# Reading an antibody interface with a hexapeptide-repeat transferase

The target is a transferase hexapeptide repeat protein from Sphingomonadales, and the sequence here may be just one domain of it. The site combines a helical face near the N-terminus, bearing both hydrophobic and charged side chains, with neighboring strands and histidine-bearing loops.

Target sequence: MRQRLAEAVQRLRWYRFHLSGYDIHPSCELERGLNLDRYHPQGIHVGAHTILTSRVTILSHKLIPRRSLGRYDGEKVHTYIGEWCVIGIGAVVMGGVRIGDQCVIGSGAVVTKDVPSRSIVAGNPARIVRENIEMEGIRL

The binder is an antibody Fv, with a heavy chain (HC) and a light chain (LC).

Starting design: VH: EVQLVQSGAEVKKPGSSVKVSCKASGYTFDDQAIHWVRQAPGQGLEWIGEIYPALGVTKYNQKFKDRATLTVDKSTSTAYMELSSLRSEDTAVYYCARTDVSRPRRGLDVWGQGTLVTVSS VL: DIQMTQSPSSVSASVGDRVTITCKASQSIEDNLAWYQQKPGKSPKLLIYKGGNLESGVPSRFSDSGSGTDFTLTISSLQPEDFATYFCQQYYDVSLTFGGGTKVEIK

Modelled complex:
Amino acid sequence: MRQRLAEAVQRLRWYRFHLSGYDIHPSCELERGLNLDRYHPQGIHVGAHTILTSRVTILSHKLIPRRSLGRYDGEKVHTYIGEWCVIGIGAVVMGGVRIGDQCVIGSGAVVTKDVPSRSIVAGNPARIVRENIEMEGIRL
Amino acid sequence: EVQLVQSGAEVKKPGSSVKVSCKASGYTFDDQAIHWVRQAPGQGLEWIGEIYPALGVTKYNQKFKDRATLTVDKSTSTAYMELSSLRSEDTAVYYCARTDVSRPRRGLDVWGQGTLVTVSS
Amino acid sequence: DIQMTQSPSSVSASVGDRVTITCKASQSIEDNLAWYQQKPGKSPKLLIYKGGNLESGVPSRFSDSGSGTDFTLTISSLQPEDFATYFCQQYYDVSLTFGGGTKVEIK
């Protein structure tokens, strides 16, 4: 019963993001407190079997100051996370970043640059700490 | 092979209701929204709504919100669209369709064969 | 709702011709556009989605261009099986909307 309720909550969370325009594969696991860019939901792309853990932030726009016009403009950009990724608790993925398949983003990492497939990155700003991993039996 | 197979044509009187079925096969039914779209004779396509089968949650076109009801039976992998208070302008072919799960928020990649609903006295 | 305006409503063409169909959105939909082919008595068939991706089995003579609000479907060399009605559709919003259709007929 508790596992079925947890699955239903996951499905509802996914559906609420789906209704808002986010491009998230339905097989993804979505934990609580996600901060997905509300200005440009259509710019967030997450591949199959990826886990977005608690309080992950993903951005899909950049602010452009227009001081001469008295405003800020939003530049819509596209942010990609591939398949079979694990995005650690509280990590931040900056707008326009492309993360490949089978990547691990360390908890609290701030990803400012593209991450090649099969990489582990950590830190702020995030740096590659392991390469050529496989999402098969690895201990995370 | 992914397929959506719809129930047969229906002739209805004004003021009645119709319930069209759409049986899915060849994929995991629970994981993908089913959309309903209609096409009046000689007309374009009009979206009615979507249902997410895992939870039975729905989104409707505002035009149909008070008259359309989308449901699913997960045990038979079947979606249903019911339209009430039928009028002659509801005469149309009704389609169910899905989005490819491997490419979410893309076009409707699989369509049912359509169900003609004729509303006449 | 996002309105999709499609033109022309019909075009007469011969086998081998280049055919161009346009679609305008009432607001930016980025590249969130799909194109469908519908033959008489049949359901629509997805041709192109997400800024130029051909659905499996669709010939390479079909292509699209555009982003934002203005989109074009091109059939580079019309074949006998291409005489049909074509629709654009936006999926930027979950509330889907379609263009009015373009019928491609034999000249």
């Amino acid at each position: 019963m508790r596992q079925r309720l947890a699955e239903a909550v996951q499905r509802l969370r996914w559906y609420r993001f789906h209704l808002s325009g986010y491009d998230i594969h339905p097989s993804c696991e979505l934990e609580r407190g996600l901060n997905l860019d509300r200005y440009h939901p259509q710019g967030i792309h997450v591949g199959a079997h990826t886990i977005l853990t608690s309080r992950v932030t993903i951005l899909s726009h950049k602010l452009i100051p227009r001081r001469s016009l008295g405003r800020y403009d939003g530049e819509k950009v596209h942010t990609y996370i591939g398949e079979w990724c694990v995005i650690g608790i509280g990590a931040v993925v900056m707008g326009g970043v492309r993360i490949g398949d089978q990547c691990v983003i360390g908890s609290g990492a701030v990803v400012t640059k593209d991450v090649p497939s099969r990489s582990i990155v950590a830190g702020n700003p995030a740096r590659i700490v392991r390469e050529n991993i496989e999402m098969e039996g690895i201990r995370l | 092979e992914v397929q959506l197979v719809q129930s047969g044509a229906e002739v209805k009187k004004p003021g009645s209701s119709v319930k069209v079925s759409c049986k899915a096969s060849g994929y995991t039914f629970d994981d993908q929204a089913i959309h309903w779209v209609r096409q009046a004779p000689g007309q374009g396509l009009e979206w009615i709504g979507e249902i997410y089968p895992a939870l039975g949650v729905t989104k409707y076109n505002q035009k149909f919100k008070d008259r359309a009801t989308l449901t699913v039976d997960k045990s038979t992998s079947t979606a249903y669209m019911e339209l009430s208070s039928l009028r002659s302008e509801d005469t149309a072919v009704y389609y169910c369709a899905r989005t490819d799960v491997s490419r979410p928020r893309r076009g409707l990649d699989v369509w049912g064969q359509g169900t003609l609903v004729t509303v006449s006295s | 709702d996002i309105q999709m305006t499609q033109s022309p409503s019909s075009v007469s063409a011969s086998v081998g011709d280049r055919v161009t169909i346009t679609c305008k959105a009432s607001q930016s939909i980025e590249d969130n556009l799909a194109w469908y082919q519908q033959k008489p008595g049949k359901s629509p068939k997805l041709l192109i989605y997400k800024g130029g991706n051909l659905e499996s089995g669709v010939p390479s003579r079909f292509s699209d261009s555009g982003s934002g609000t203005d989109f074009t479907l091109t059939i580079s060399s019309l074949q006998p099986e291409d005489f049909a009605t074509y629709f654009c559709q936006q999926y930027y919003d979950v509330s889907l909307t379609f263009g009015g259709g373009t019928k491609v007929e034999i000249k």

Residues marked HC or LC belong to the binder, and numbering runs sequentially along each chain rather than following an antibody scheme. All structures and binding effects here are computed, and would need experiments to confirm them. Each variant is made from the running best, initially the starting design.

## The loop histidines and the helical face

The first variant is LC E30->S. This CDR-L1 glutamate hydrogen bonds to target H40 and H78 and also rests against H40.

Versus the running best, LC E30->S is predicted to bind far worse. No reliable bound arrangement emerges, so there are no new contacts to inspect. Serine is shorter than glutamate and uncharged, and it probably cannot reach the histidines in the same way. LC E30 stays.

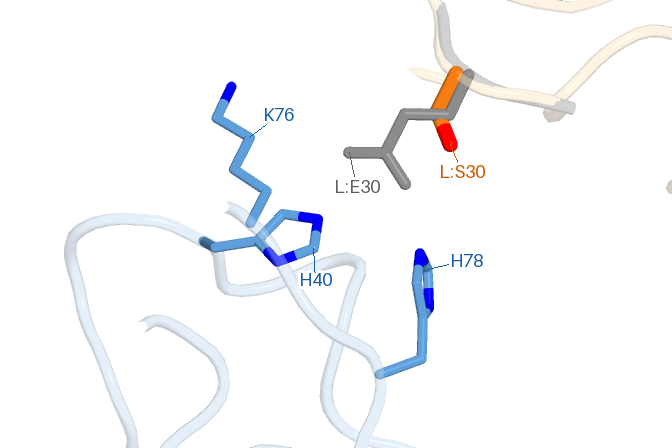
LC E30->S overlaid on the earlier design's pose near target H40, K76 and H78, with the old side chain gray, the new one orange and target residues blue. These views use one predicted model apiece and draw its polar contacts as dashes; the discussion ignores those that don't recur across predictions.

Next comes HC A54->W, in CDR-H2. The alanine's methyl group lies against target R11 on the helix.

What HC A54->W does, in the prediction, is boost binding. Tryptophan keeps the contact with target R11 and extends over E7 and A8, while HC Y52 picks up a contact with target P26. The broad indole ring likely covers helical surface that alanine leaves open, since even charged residues have hydrocarbon stems for a ring to lie on. This variant becomes the running best.

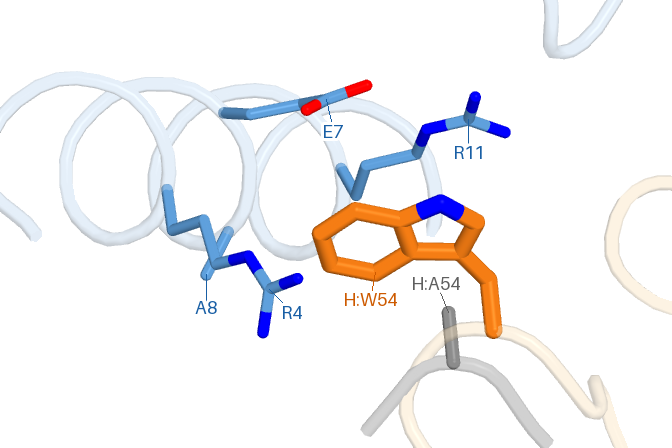
HC A54->W with target R4, E7, A8 and R11.

LC V94->Y changes a CDR-L3 valine that sits against target H18 and L19, farther along the helix.

Under LC V94->Y, the interface is expected to become weaker. Tyrosine retains those contacts and adds a hydrogen bond to target H18. Elsewhere, HC V101 meets target W14, HC S102 meets target H25, and LC Y92 hydrogen bonds to target K76. However, HC Y52 leaves target P26, and HC V101 loses its backbone hydrogen bond to target H25. The larger ring may shift how the whole antibody sits, at a cost the new contacts do not repay. Valine is kept.

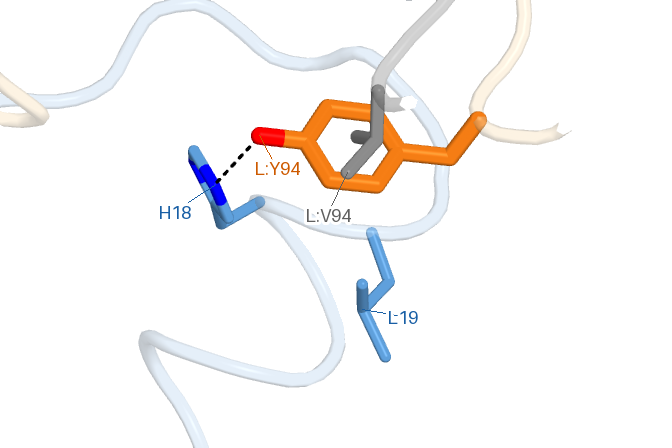
LC V94->Y with target H18 and L19.

## Around target Y15 and the neighboring strand

HC V57->T alters a CDR-H2 valine that leans on the ring of target Y15.

Versus the running best, HC V57->T binds far worse in the calculation, and the complex cannot be placed with confidence. Threonine has almost the shape of valine, with a hydroxyl replacing a methyl. That points to polarity as the likely problem, because burying a hydroxyl without a partner is costly. The mutation is dropped.

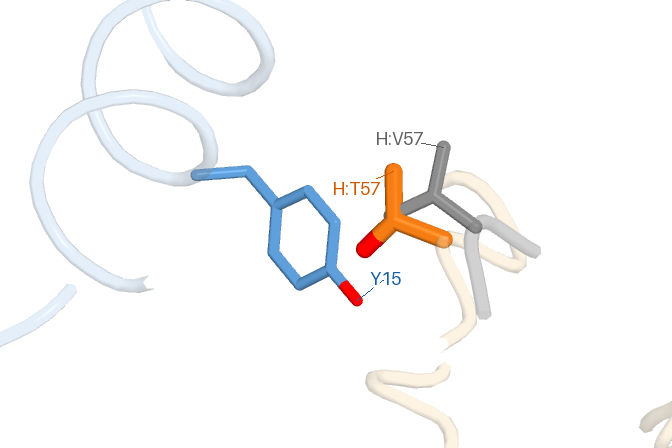
HC V57->T overlaid on the earlier design's pose beside target Y15.

HC E50->D concerns the CDR-H2 glutamate that hydrogen bonds to target Y15 and H18.

What HC E50->D does is sharply reduce predicted binding, leaving no trustworthy model of the complex. Aspartate keeps the charge but is one methylene shorter. Hydrogen bonds tolerate little change in distance, so lost reach is a reasonable explanation. Glutamate stays.

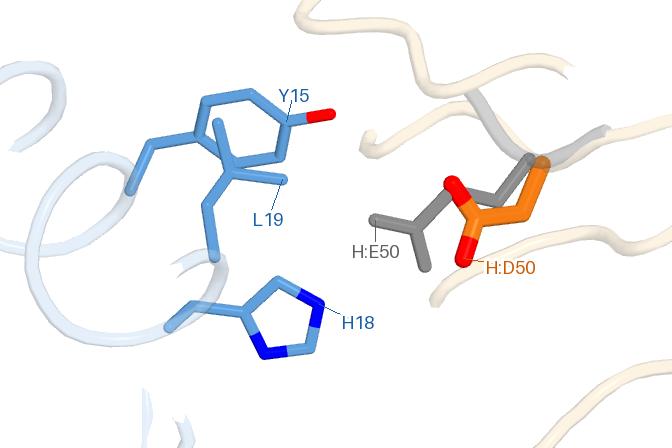
HC E50->D overlaid on the earlier design's pose near target Y15, H18 and L19.

The next variant combines HC V57->L + HC R105->P + LC G51->A. Beforehand, HC V57 touches target Y15. HC R105, in CDR-H3, lies against target D23 and hydrogen bonds to the backbone of target G21. LC G51, in CDR-L2, has no consistent contact with the target.

Under these mutations, the modelled interface becomes stronger. HC L57 reaches target L12 as well as Y15, HC P105 only grazes target D23, and LC A51 still has no regular partner. HC R103 gains a hydrogen bond to the backbone of target V46 and LC Y92 gains one to target Q42, while the backbone bond from HC V101 to target H25 goes.

Leucine may fill the hydrophobic patch better, and proline and alanine may stiffen their loops. Because the changes arrive together, none can be credited alone. All three enter the running best.

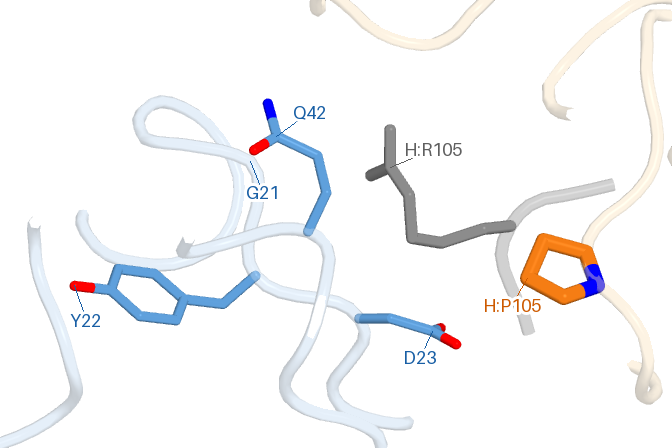
HC R105->P with target G21, Y22, D23 and Q42.

Another combination is HC E50->Q + HC W54->D + LC E30->T. In the running best, HC E50 hydrogen bonds to target Y15 and H18, HC W54 covers target E7, A8 and R11, and LC E30 both touches and hydrogen bonds to target H40.

Versus the running best, this combination is predicted to bind far worse, with no dependable structure to examine. Each change has a plausible cost: glutamine removes a charge, aspartate replaces a broad ring with a small acid near target E7, and threonine lacks glutamate's reach. Their shares cannot be separated, and none is carried forward.

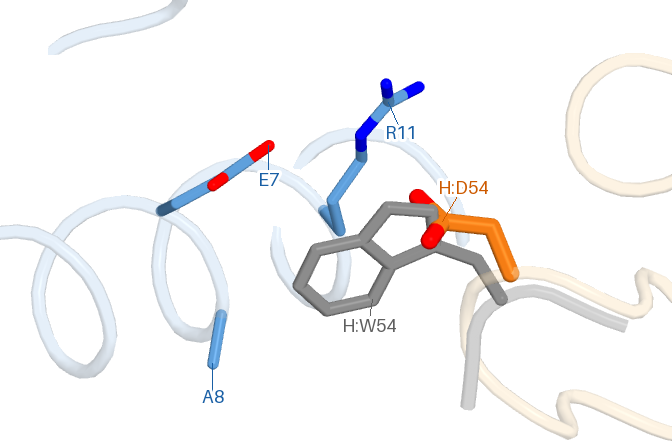
HC W54->D overlaid on the earlier design's pose near target E7, A8 and R11.

HC A33->L changes a CDR-H1 alanine that makes no lasting contact with the target.

What HC A33->L does, basically, is give predicted binding a large boost. Leucine settles against target Y15 and H18. Nearby, HC E50 now presses on target H18, HC V101 meets target W14, and the HC S102 backbone hydrogen bonds to target H25. In exchange, HC L57 leaves target L12, and HC R103 loses a salt bridge to target D23 and its bond to target V46. The leucine probably fills a gap beside the target's rings, burying surface that alanine cannot reach. This variant is the new running best.

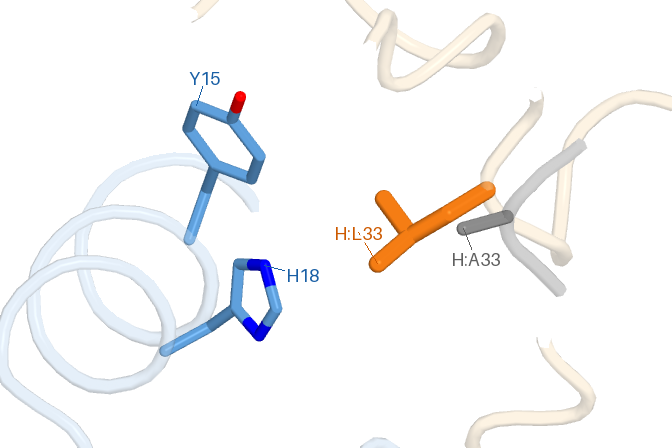
HC A33->L with target Y15 and H18.

HC Y52->H replaces a CDR-H2 tyrosine that hydrogen bonds to target R11 and nestles among R11, W14 and Y15.

Under HC Y52->H, the computed interface becomes neither clearly stronger nor weaker. Histidine gives up target R11 but still touches W14 and Y15, and HC L55 gains a contact with target Y15. This suggests that a smaller ring can serve here and that the tyrosine's hydrogen bond is dispensable. The running best keeps tyrosine.

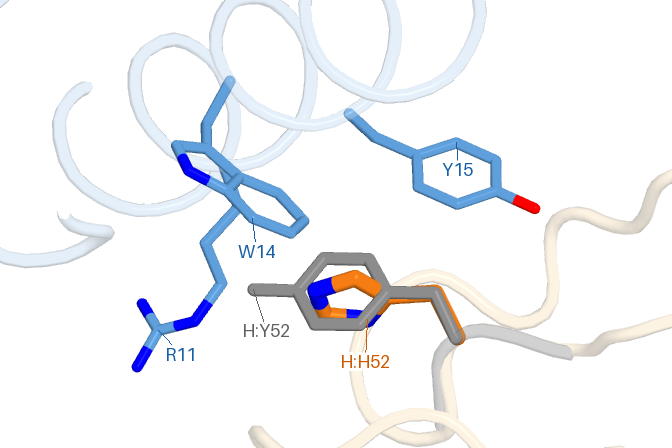
HC Y52->H with target R11, W14 and Y15.

## CDR-H3 and CDR-L1 beside the helix

HC P105->A changes the CDR-H3 proline, which in the current structure rests on target D23.

Versus the running best, HC P105->A is expected to bind about equally well. Alanine has no persistent target contact, and the HC S102 backbone bond to target H25 disappears. Apparently neither those interactions nor proline's rigidity contributes much in this setting. Proline remains.

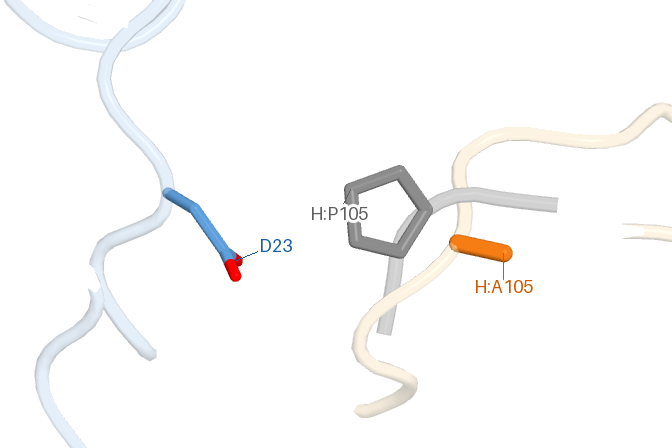
HC P105->A with target D23.

LC N32->H changes a CDR-L1 asparagine that just brushes target Q42.

What LC N32->H does is leave predicted binding much as it was. Histidine makes similarly faint contact with target Q42, so the position probably lies too near the margin for this swap to matter. Asparagine is retained.

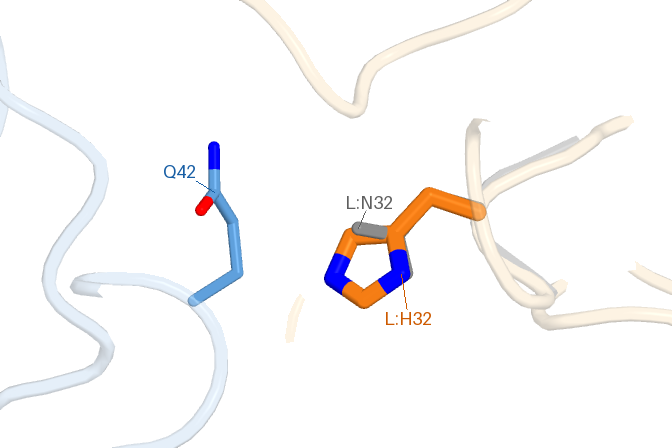
LC N32->H with target Q42.

HC V101->L lengthens a CDR-H3 side chain that lies against target W14 and P26.

Under HC V101->L, the modelled interface stays about as strong. Leucine touches the same partners. HC L55 gains target A8, HC L57 regains target L12, and the HC K59 backbone hydrogen bonds to target Y15. Meanwhile, HC L33 loses target Y15 and H18, and HC S102 loses its bond to target H25. Gains and losses may cancel, though the result also cautions that direct contacts may not fully explain the benefit of HC L33. Valine stays.

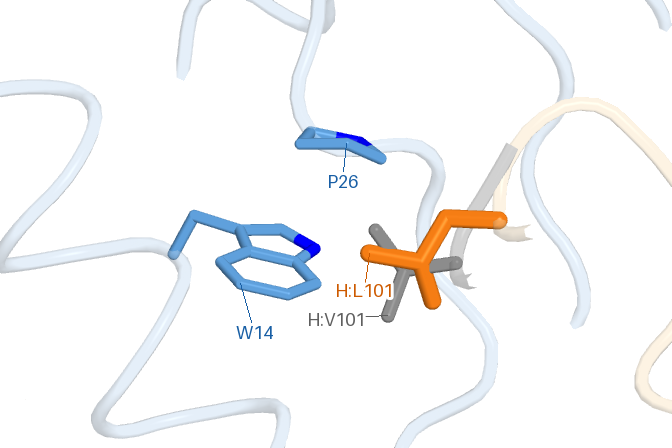
HC V101->L with target W14 and P26.

## CDR-H2 along the helix

HC T58->W replaces a threonine that makes only glancing contact with target Y15.

Versus the running best, HC T58->W is computed to bind about as well. Despite its size, tryptophan also merely skims target Y15. The side chain likely points away from the interface, where added bulk buries little target surface. Threonine is kept.

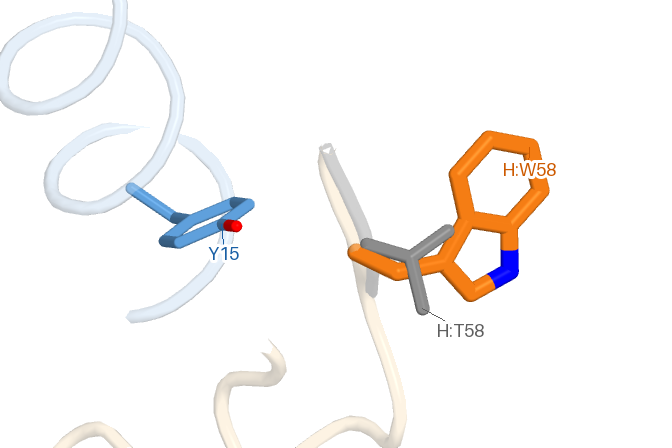
HC T58->W with target Y15.

HC L55->Q changes a leucine lying against target R11 and L12.

What HC L55->Q does is reduce predicted binding. Glutamine loses target R11 and makes only marginal contact with A8 and L12. Its polar amide presumably suits this hydrocarbon surface less well than leucine's branched tip. Leucine stays.

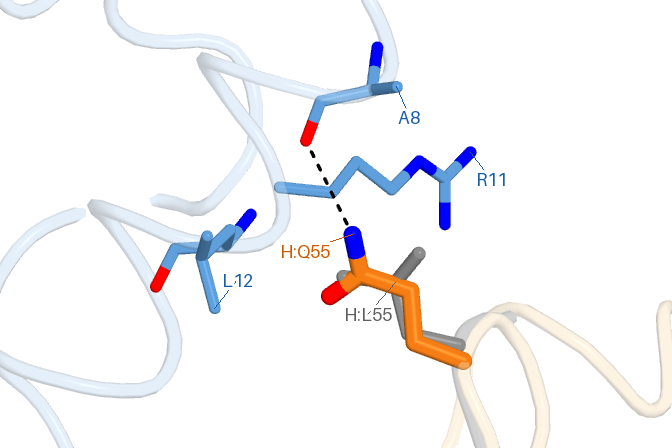
HC L55->Q with target A8, R11 and L12.

## The whole interface

The best design overall carries HC A33->L + HC A54->W + HC V57->L + HC R105->P + LC G51->A. It is predicted to bind far better than the starting design, and its interface is modelled with confidence.

Final design: VH: EVQLVQSGAEVKKPGSSVKVSCKASGYTFDDQLIHWVRQAPGQGLEWIGEIYPWLGLTKYNQKFKDRATLTVDKSTSTAYMELSSLRSEDTAVYYCARTDVSRPPRGLDVWGQGTLVTVSS VL: DIQMTQSPSSVSASVGDRVTITCKASQSIEDNLAWYQQKPGKSPKLLIYKAGNLESGVPSRFSDSGSGTDFTLTISSLQPEDFATYFCQQYYDVSLTFGGGTKVEIK

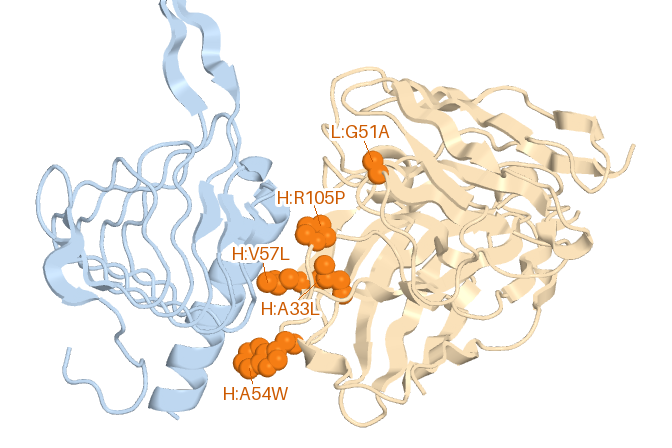
The whole final complex, with the target pale blue, the binder pale orange and side chains that differ from the start as orange spheres.

The predictions favor hydrophobic coverage of the target helix. That means leucine at HC 33 against target Y15 and H18, a broad ring at HC 54 over target E7, A8 and R11, and aliphatic side chains at HC 55 and HC 57 near target L12 and Y15. At LC 94, facing target H18 and L19, compact valine is preferred to tyrosine.

They also favor long acidic side chains at the polar anchors: glutamate at HC 50 for target Y15 and H18, and at LC 30 for target H40 and H78. The salt bridge from HC D31 to target R11 and the bonds from LC Y92 to target Q42 and K76 appear in the final model, but no variant mutates either binder residue. HC 52, HC 58, HC 101, HC 105 and LC 32 each tolerate the single substitution tried.

By these predictions, a binder for this site should avoid shortening the anchoring glutamates, placing polar groups at HC 55 or HC 57, and putting a bulky ring at LC 94.